Target, a LacI family transcriptional regulator from Victivallis vadensis: MSANLPNKYNRIAEQLRKRIESGELSGTLPGVKQLALDYDVNFMTVNKAINQLEAENLVYRISRKGTYVRKQRNVVLAFCDPNPHLLEASFYGPLVSAVQSSLNRCNCFMIFENLYGRSSRSMTSLAQRVDGMILTSGVGTPFLEAMEGKPCIRVMGVTDPGCRFDHISYDSAKVGRIAAEYLAGRGHRRIGFLGYAHSDLFRERFESFRQALRERDIVLWEPPPAPRFSNELLTKQLEAWLAEKERPTGVFCSTDYEAGFCCNFLYEHGLKPQRDLDIIGCNNDIFGSMMMPQALPASIELCSAEIGRQAAVLLLDRINGLEAPRVVRKFAPRLVPPEEYGRRILRGRINAPEKQGEWNA

Starting minibinder: SSEEIKRYSKVFIAFLAFMFPDIGEEAERLADAGYSAEEAMNRLIELAREKGNKKAVWILTSQKEEFTVLLDYHAREKRA

The two are predicted to dock like this:
Amino acid sequence: MSANLPNKYNRIAEQLRKRIESGELSGTLPGVKQLALDYDVNFMTVNKAINQLEAENLVYRISRKGTYVRKQRNVVLAFCDPNPHLLEASFYGPLVSAVQSSLNRCNCFMIFENLYGRSSRSMTSLAQRVDGMILTSGVGTPFLEAMEGKPCIRVMGVTDPGCRFDHISYDSAKVGRIAAEYLAGRGHRRIGFLGYAHSDLFRERFESFRQALRERDIVLWEPPPAPRFSNELLTKQLEAWLAEKERPTGVFCSTDYEAGFCCNFLYEHGLKPQRDLDIIGCNNDIFGSMMMPQALPASIELCSAEIGRQAAVLLLDRINGLEAPRVVRKFAPRLVPPEEYGRRILRGRINAPEKQGEWNA
Amino acid sequence: SSEEIKRYSKVFIAFLAFMFPDIGEEAERLADAGYSAEEAMNRLIELAREKGNKKAVWILTSQKEEFTVLLDYHAREKRA
Repeated sequence: MSANLPNKYNRIAEQLRKRIESGELSGTLPGVKQLALDYDVNFMTVNKAINQLEAENLVYRISRKGTYVRKQRNVVLAFCDPNPHLLEASFYGPLVSAVQSSLNRCNCFMIFENLYGRSSRSMTSLAQRVDGMILTSGVGTPFLEAMEGKPCIRVMGVTDPGCRFDHISYDSAKVGRIAAEYLAGRGHRRIGFLGYAHSDLFRERFESFRQALRERDIVLWEPPPAPRFSNELLTKQLEAWLAEKERPTGVFCSTDYEAGFCCNFLYEHGLKPQRDLDIIGCNNDIFGSMMMPQALPASIELCSAEIGRQAAVLLLDRINGLEAPRVVRKFAPRLVPPEEYGRRILRGRINAPEKQGEWNA
Repeated sequence: SSEEIKRYSKVFIAFLAFMFPDIGEEAERLADAGYSAEEAMNRLIELAREKGNKKAVWILTSQKEEFTVLLDYHAREKRA
């Protein structure tokens, strides 16, 4: 009896998965020999099916004892953000989608939580009910104490050398350098910055951007210090630029939201992105494109989907007993050039088959 | 893919609520009232015009077909 096509072991894995999900199979699986008899296949086909289920975190093996059904895990993806609307946009972004998809494939139930305003008691209760956590923002001391002894992976933000948790992020200084190189390489000598520059999340990209422009003797139009950003403040800054005789010809926006806002502002004033103000944003997400029906500005990919996938995988490894040293990993961001002029980019993403729907993902 | 449409639909609803709150509220009301996505979108554009919101009119009309798909998905999810 020879090995059959890959579809045979996939069909057996599918049937076993359904039996596990229904509860018909629990505790110890039948042995490989018995399963081969039950499904009328060779034992290598059964082993392939079990290997697939093990990769999906549905079963585990104990040497010389057998294969066991794995209890479903509960994992929290946590934010700490006072702005619920921004949280919803972040929830459906590439990072969150990648974490959700990775955990779903591995028999993990994801709980999405905003920790802003939570009491220490509420945080302790949450931590005690879950198997692990992915943190997308910094949290205070009471939460770190509540996670004592539980697997926790940090994503994004600034790496804290004193923190014991694994950290997967992107190189924020390189973000600033990419933006400066992009605008300078297109010949701009008067360049602005729009959006957040001074918070922990954005300071390094802004400072790197500023330094890279200084090295090139390019004039930087800096954002106001310690600003509270709103659409009104963005409008006022852009209006002030339009009123000046020598205004910026290029701009780095702290995120694609501000880039999209900037594009919309230009259209309202009879101006066009790239022609009248060259724009580069950051994140490479869809939110900004909804404000910009004709073309997307340049952006910077932060590898958010891959960061999410690797954080989920590492968290599961820690939950399953991995004792490796602390992992600190930074992905290299990359330039995403602007889309073609005159093509509505959202149309391509919604009306296209699956492979076009994976643009910038 | 249907997973991308689901994600984009959620982003679209958040976008309306954040950028044009009165239009976002009306979109929810029309979905609850059972309007087709095409009729709902036409009513949202009309509301933007009535309010003199030129930005909303331009954004909605320029991407009307795409936003109608996202609005339809949202309405179906509310009924589920």

All structures and binding effects described here are computed, not measured.

## Trial 1

Ser62Gly removes a side chain in binder helix 4 that rests on Pro293, in a loop of the target. The predicted result is an improvement, and the variant becomes the parent. Gly62 only grazes target Pro293 and Gln294, while binder Trp58 gains a contact with target Asn264. Losing the side chain may let the helix settle more comfortably against the loop.

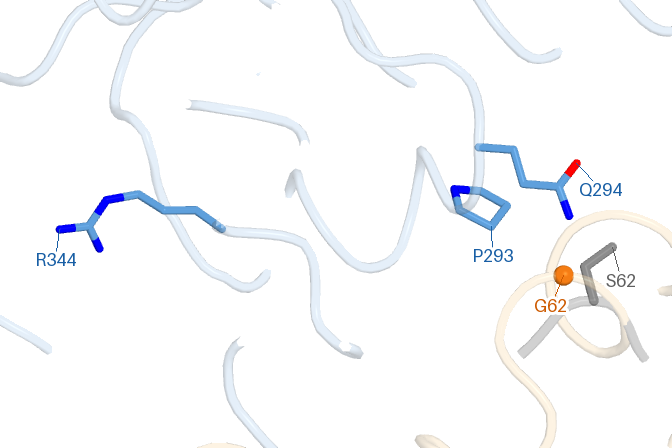
Ser62Gly near target Pro293, Gln294 and Arg344, with the old side chain in gray, the new residue in orange and target residues in blue. Only one of the repeated predictions is pictured each time, with dashes for its possible hydrogen bonds; a bond that most other predictions lack is treated as absent in the text.

## Trial 2

Phe15Ser/Trp58Gln/Phe67Tyr changes three aromatic binder residues. Phe15, in helix 1, lies against target Phe287, Met290 and Met291. In helix 4, Trp58 meets target Asn264, Tyr267 and Pro293, and Phe67 meets target Met290. With these substitutions in the sequence, predicted affinity is much lower, and the parent stays. The variant cannot be placed reliably on the target. Lost hydrophobic packing is a plausible cause, but the three effects cannot be separated.

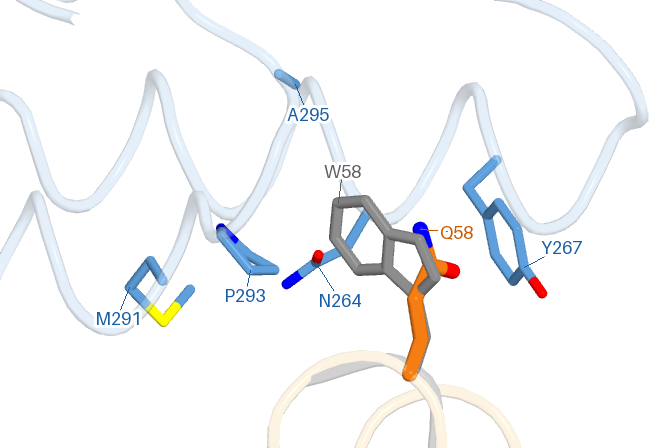
Trp58Gln, overlaid on the parent's pose, near target Asn264, Tyr267 and Pro293.

## Trial 3

Phe67Ala removes the binder ring that touches target Met290. Predicted binding moves sharply downward, and the substitution is dropped. No dependable binding mode emerges, perhaps because a methyl group cannot fill the space beside the methionine.

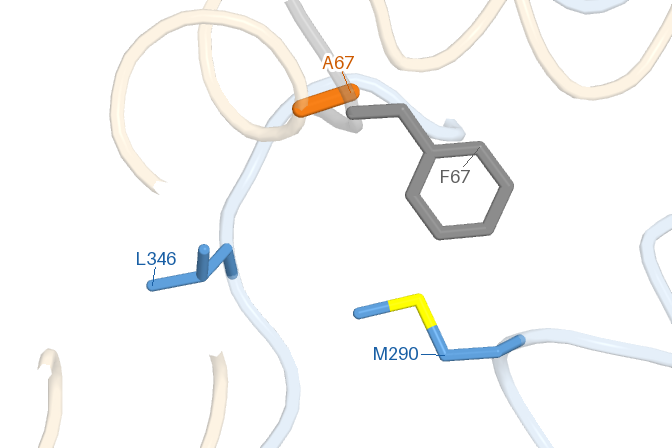
Phe67Ala beside target Met290 and Leu346.

## Trial 4

Val11Ala/Lys55Leu/Gln63Asn spans binder helices 1 and 4. Val11 sits among target Ala89, Ile286, Phe287 and Met290, and Lys55 touches target Asn264. Gln63 contacts target Pro293 and hydrogen-bonds to the backbone of target Ser289 and Met290. Edited this way, the binder is expected to bind far less strongly, so the parent is retained. The variant's position is uncertain, and no single substitution can be blamed.

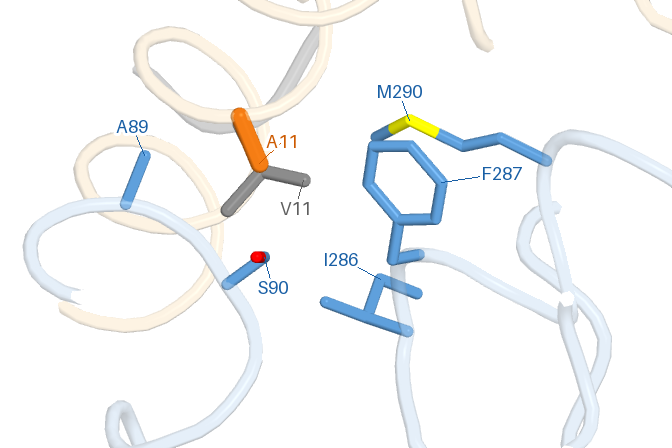
Val11Ala, superimposed on the parent's pose, among target Ala89, Ile286, Phe287 and Met290.

## Trial 5

Phe15Tyr adds a hydroxyl to the binder ring that lies against target Phe287, Met290 and Met291. The prediction is a large setback, and the parent stands. No trustworthy complex is obtained. This nonpolar patch probably offers the hydroxyl neither room nor a hydrogen-bond partner to replace the water it would shed.

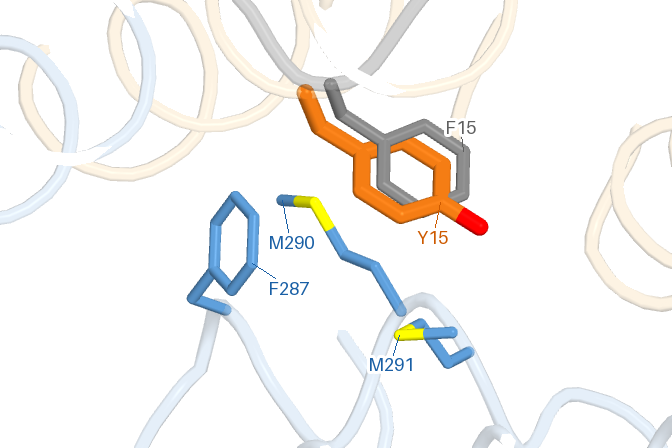
Phe15Tyr beside target Phe287, Met290 and Met291.

## Trial 6

Tyr8Glu/Lys10Trp/Gln63Trp brings an acid and two bulky rings into the binder. In helix 1, Tyr8 leans on target Ile286 and Arg349, while Lys10 scarcely reaches target Ala89. Gln63 bonds to the target backbone near Pro293. Once these changes are present, computed affinity is far lower, and none is kept. The new contacts are unresolved. A charge beside target Ile286 or crowding by either tryptophan could contribute.

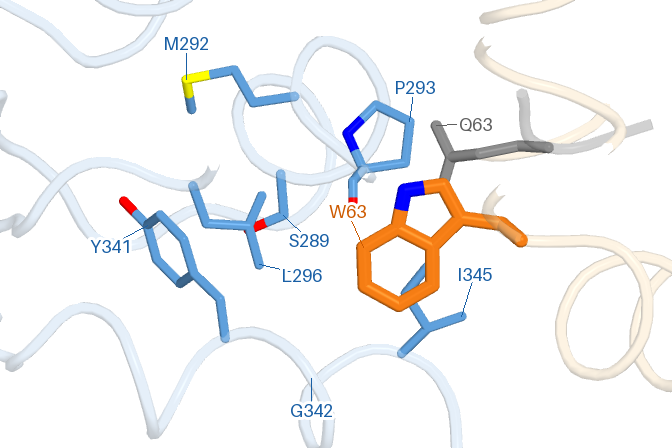
Gln63Trp near target Ser289, Met292, Pro293 and Ile345.

## Trial 7

Phe15Tyr/Gly62Ser/Val69Ala alters the binder ring on target Phe287, Met290 and Met291, restores serine beside target Pro293, and shortens a helix 4 valine that touches target Ile350. The predicted direction of binding is steeply downward, leaving the parent unchanged. The variant has no convincing docked position. Given trial 5, Phe15Tyr could suffice to explain this, so little is learned about the other two substitutions.

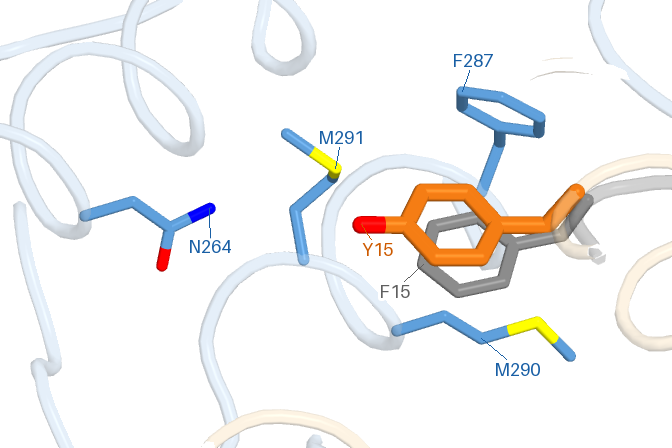
Phe15Tyr, overlaid on the parent's pose, with target Asn264, Phe287, Met290 and Met291.

## Trial 8

Phe67Ile exchanges the binder ring on target Met290 for a branched aliphatic side chain. The edited binder is predicted to hold the target much less strongly and is set aside. Its placement is unreliable. Hydrophobicity alone appears insufficient here, and the reach or flat face of phenylalanine may matter.

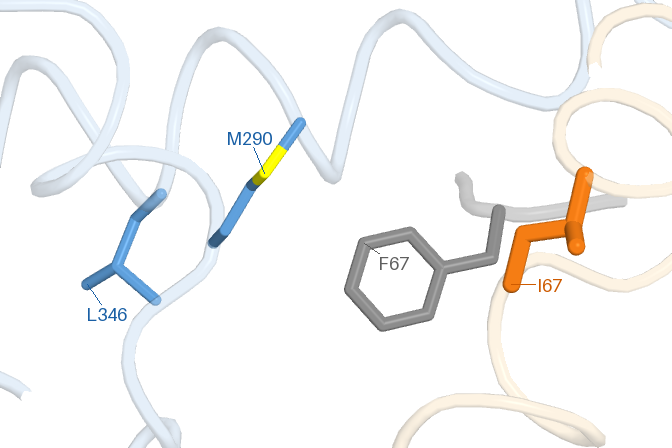
Phe67Ile next to target Met290 and Leu346.

## Trial 9

Val11Met lengthens the binder side chain nestled among target Ala89, Ile286, Phe287 and Met290. The computed outcome is a major setback, and valine stays. Met11 keeps only target Ile286 and Phe287. Elsewhere, binder Phe18 loses target Leu86, binder Trp58 loses target Asn264, and binder Gln63 loses its hydrogen bond to target Met290. Such scattered losses suggest that methionine is too long for the site and props the surfaces apart.

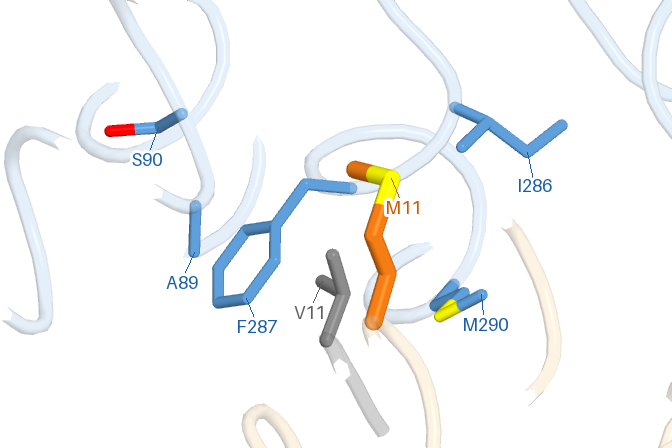
Val11Met among target Ala89, Ile286, Phe287 and Met290.

## Trial 10

Lys55Arg/Gln63His/Phe67Gln lies entirely in binder helix 4. Lys55 touches target Asn264, Gln63 bonds to the backbone of target Ser289 and Met290, and Phe67 rests on that same methionine. With the three substitutions in place, modelled affinity is lower, and the parent is kept.

The binder shifts, and Arg55 contacts target Phe261 and Asn264 and forms a salt bridge with target Glu268. His63 touches target Pro293 without the backbone hydrogen bonds, and Gln67 finds no consistent partner. These losses may outweigh the salt bridge, although no substitution is tested alone.

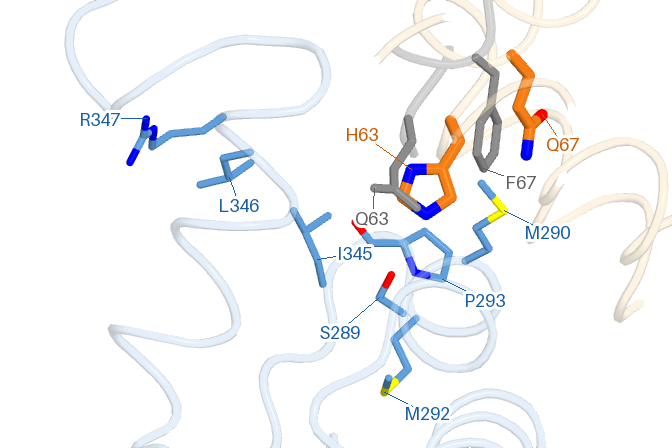
Gln63His and Phe67Gln near target Ser289, Met290, Pro293 and Leu346.

## Trial 11

Tyr8Phe/Phe18Val/Phe67Leu trims three binder side chains. Tyr8 contacts target Ile286 and Arg349, Phe18 in helix 1 contacts target Leu86 and Tyr257, and Phe67 contacts target Met290. Predicted binding falls steeply, and the variant is discarded. No clear bound arrangement is found. The result fits the earlier sensitivity of position 67, but the other changes may also count.

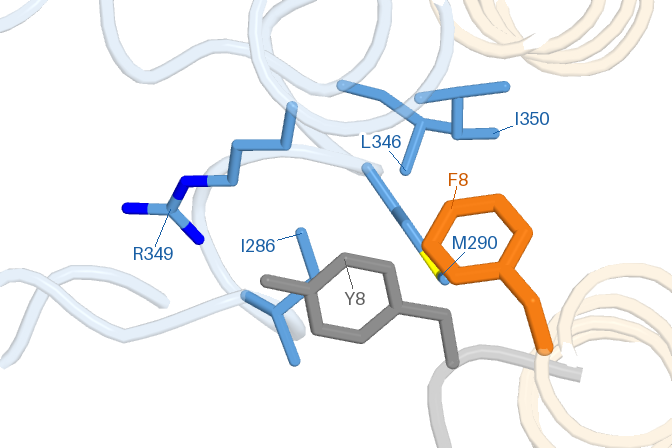
Tyr8Phe, superimposed on the parent's pose, near target Ile286, Leu346 and Arg349.

## Trial 12

Lys55Val replaces the binder lysine that touches target Asn264 and, in the starting design, also pairs with target Glu268. This variant is expected to bind much more weakly and is not carried forward. Its contacts cannot be assigned with confidence. Valine lacks lysine's reach and charge and is less suited to a helix, any of which could account for the loss.

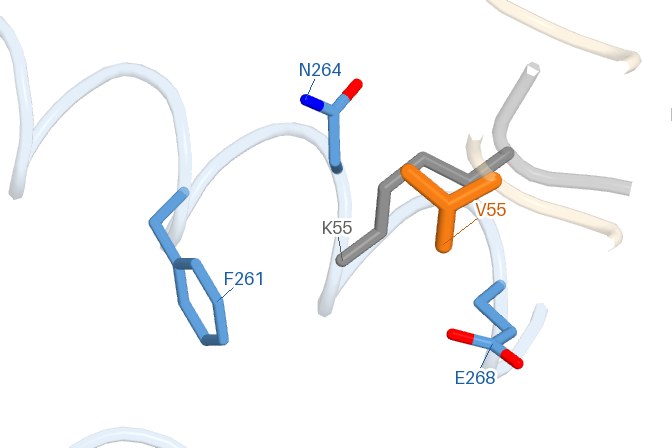
Lys55Val beside target Phe261, Asn264 and Glu268.

## Trial 13

Gln63Tyr puts an aromatic ring where the binder touches target Pro293 and hydrogen-bonds to the backbone of target Ser289 and Met290. The prediction is an improvement, and this variant becomes the parent. Tyr63 keeps the bond to target Ser289 and lies against target Met290, Met292, Pro293 and Ile345. Binder Phe18 gains target Phe287, and the backbone of binder Gly62 hydrogen-bonds to target Arg347. Tyrosine probably helps by broadening the packing while preserving a polar anchor.

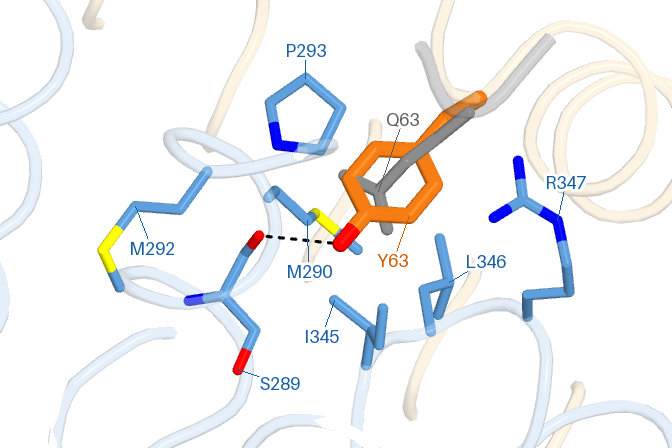
Gln63Tyr among target Ser289, Met290, Met292, Pro293 and Ile345.

## Trial 14

Phe15Tyr is now made in the parent carrying Tyr63, where binder Phe15 still meets target Phe287, Met290 and Met291. Once the hydroxyl is added, predicted affinity is far lower, and phenylalanine is retained. Again no credible complex results, suggesting that the intolerance is local to this hydrophobic patch.

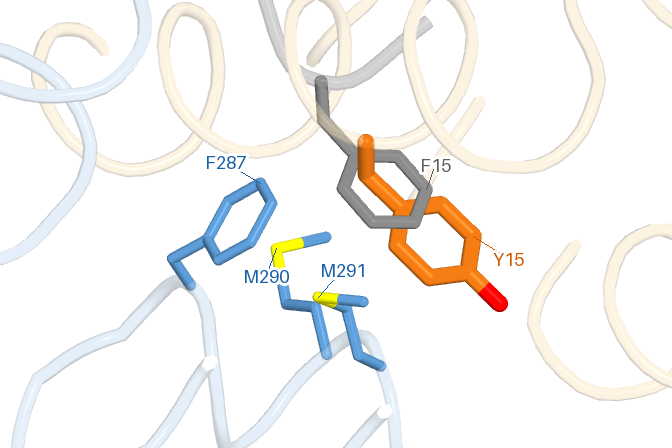
Phe15Tyr with target Phe287, Met290 and Met291.

## Trial 15

Tyr8His/Trp58Arg/Tyr63Asn makes three binder positions more polar. Tyr8 touches target Ile286, Leu346 and Arg349, hydrogen-bonding to the last. Trp58 covers target Asn264, Tyr267 and Pro293, and Tyr63 bonds to target Ser289 while packing around target Pro293. Predicted binding moves upward, and all three substitutions are adopted.

The binder repositions. His8 contacts target Ile286, Ile345 and Leu346 and hydrogen-bonds to that leucine's backbone, while Arg58 keeps only target Tyr267. Asn63 bonds to the backbone of target Met290 and touches target Pro293 and Ile345. Binder Glu4 trades a salt bridge with target Arg349 for contact with target Leu346, and binder Gly62 and Glu66 lose their polar links to target Arg347. A better fit to the target loop at Ile345 and Leu346 is possible, but these mixed changes do not clearly explain the gain or single out one substitution.

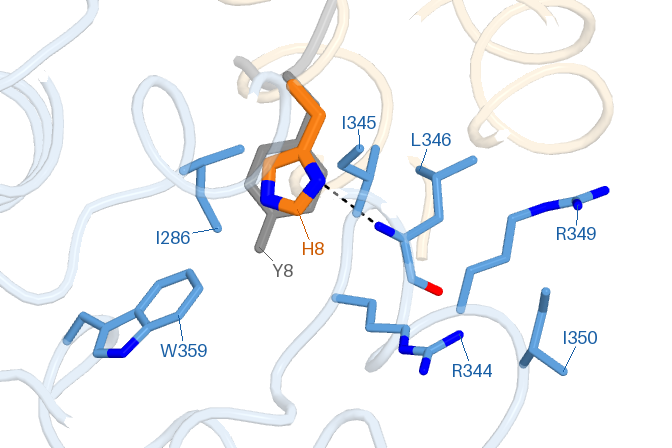
Tyr8His near target Ile286, Ile345, Leu346 and Arg349.

## Best design and what the predictions favor

The best design comes from trial 15 and carries Tyr8His/Trp58Arg/Ser62Gly/Gln63Asn relative to the start, which it far exceeds in predicted binding.

Final sequence: SSEEIKRHSKVFIAFLAFMFPDIGEEAERLADAGYSAEEAMNRLIELAREKGNKKAVRILTGNKEEFTVLLDYHAREKRA

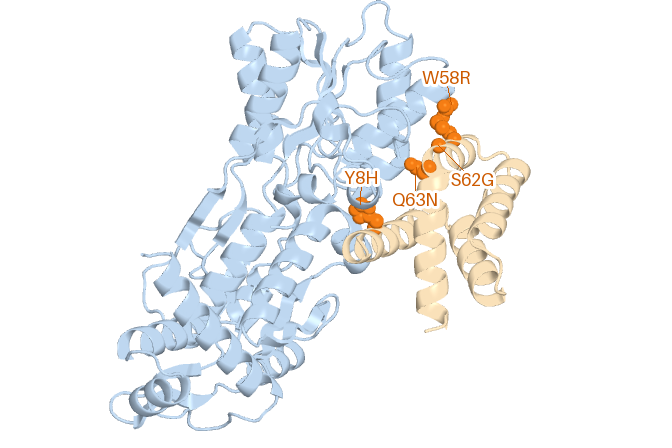
The final complex, with the target in pale blue, the binder in pale orange and side chains that differ from the start as orange spheres.

The predictions favor a closely fitted hydrophobic core over target Ile286, Phe287, Met290 and Met291. On the binder, this means a compact valine at position 11 and phenylalanines at 15 and 67, with Phe12, Phe18 and Met19 packing alongside. Around that core they favor glycine at 62, near target Pro293, and a side chain at 63 that hydrogen-bonds to the target backbone, as tyrosine and asparagine do in their respective designs. Position 55 appears to prefer a long, positively charged residue such as lysine near target Asn264 and Glu268. Binder His8, Arg58 and Asn63 are supported only as a set.

The clearest changes to avoid in the binder are methionine at 11, tyrosine at 15, valine at 55, and alanine or isoleucine at 67, each of which alone is predicted to weaken binding severely.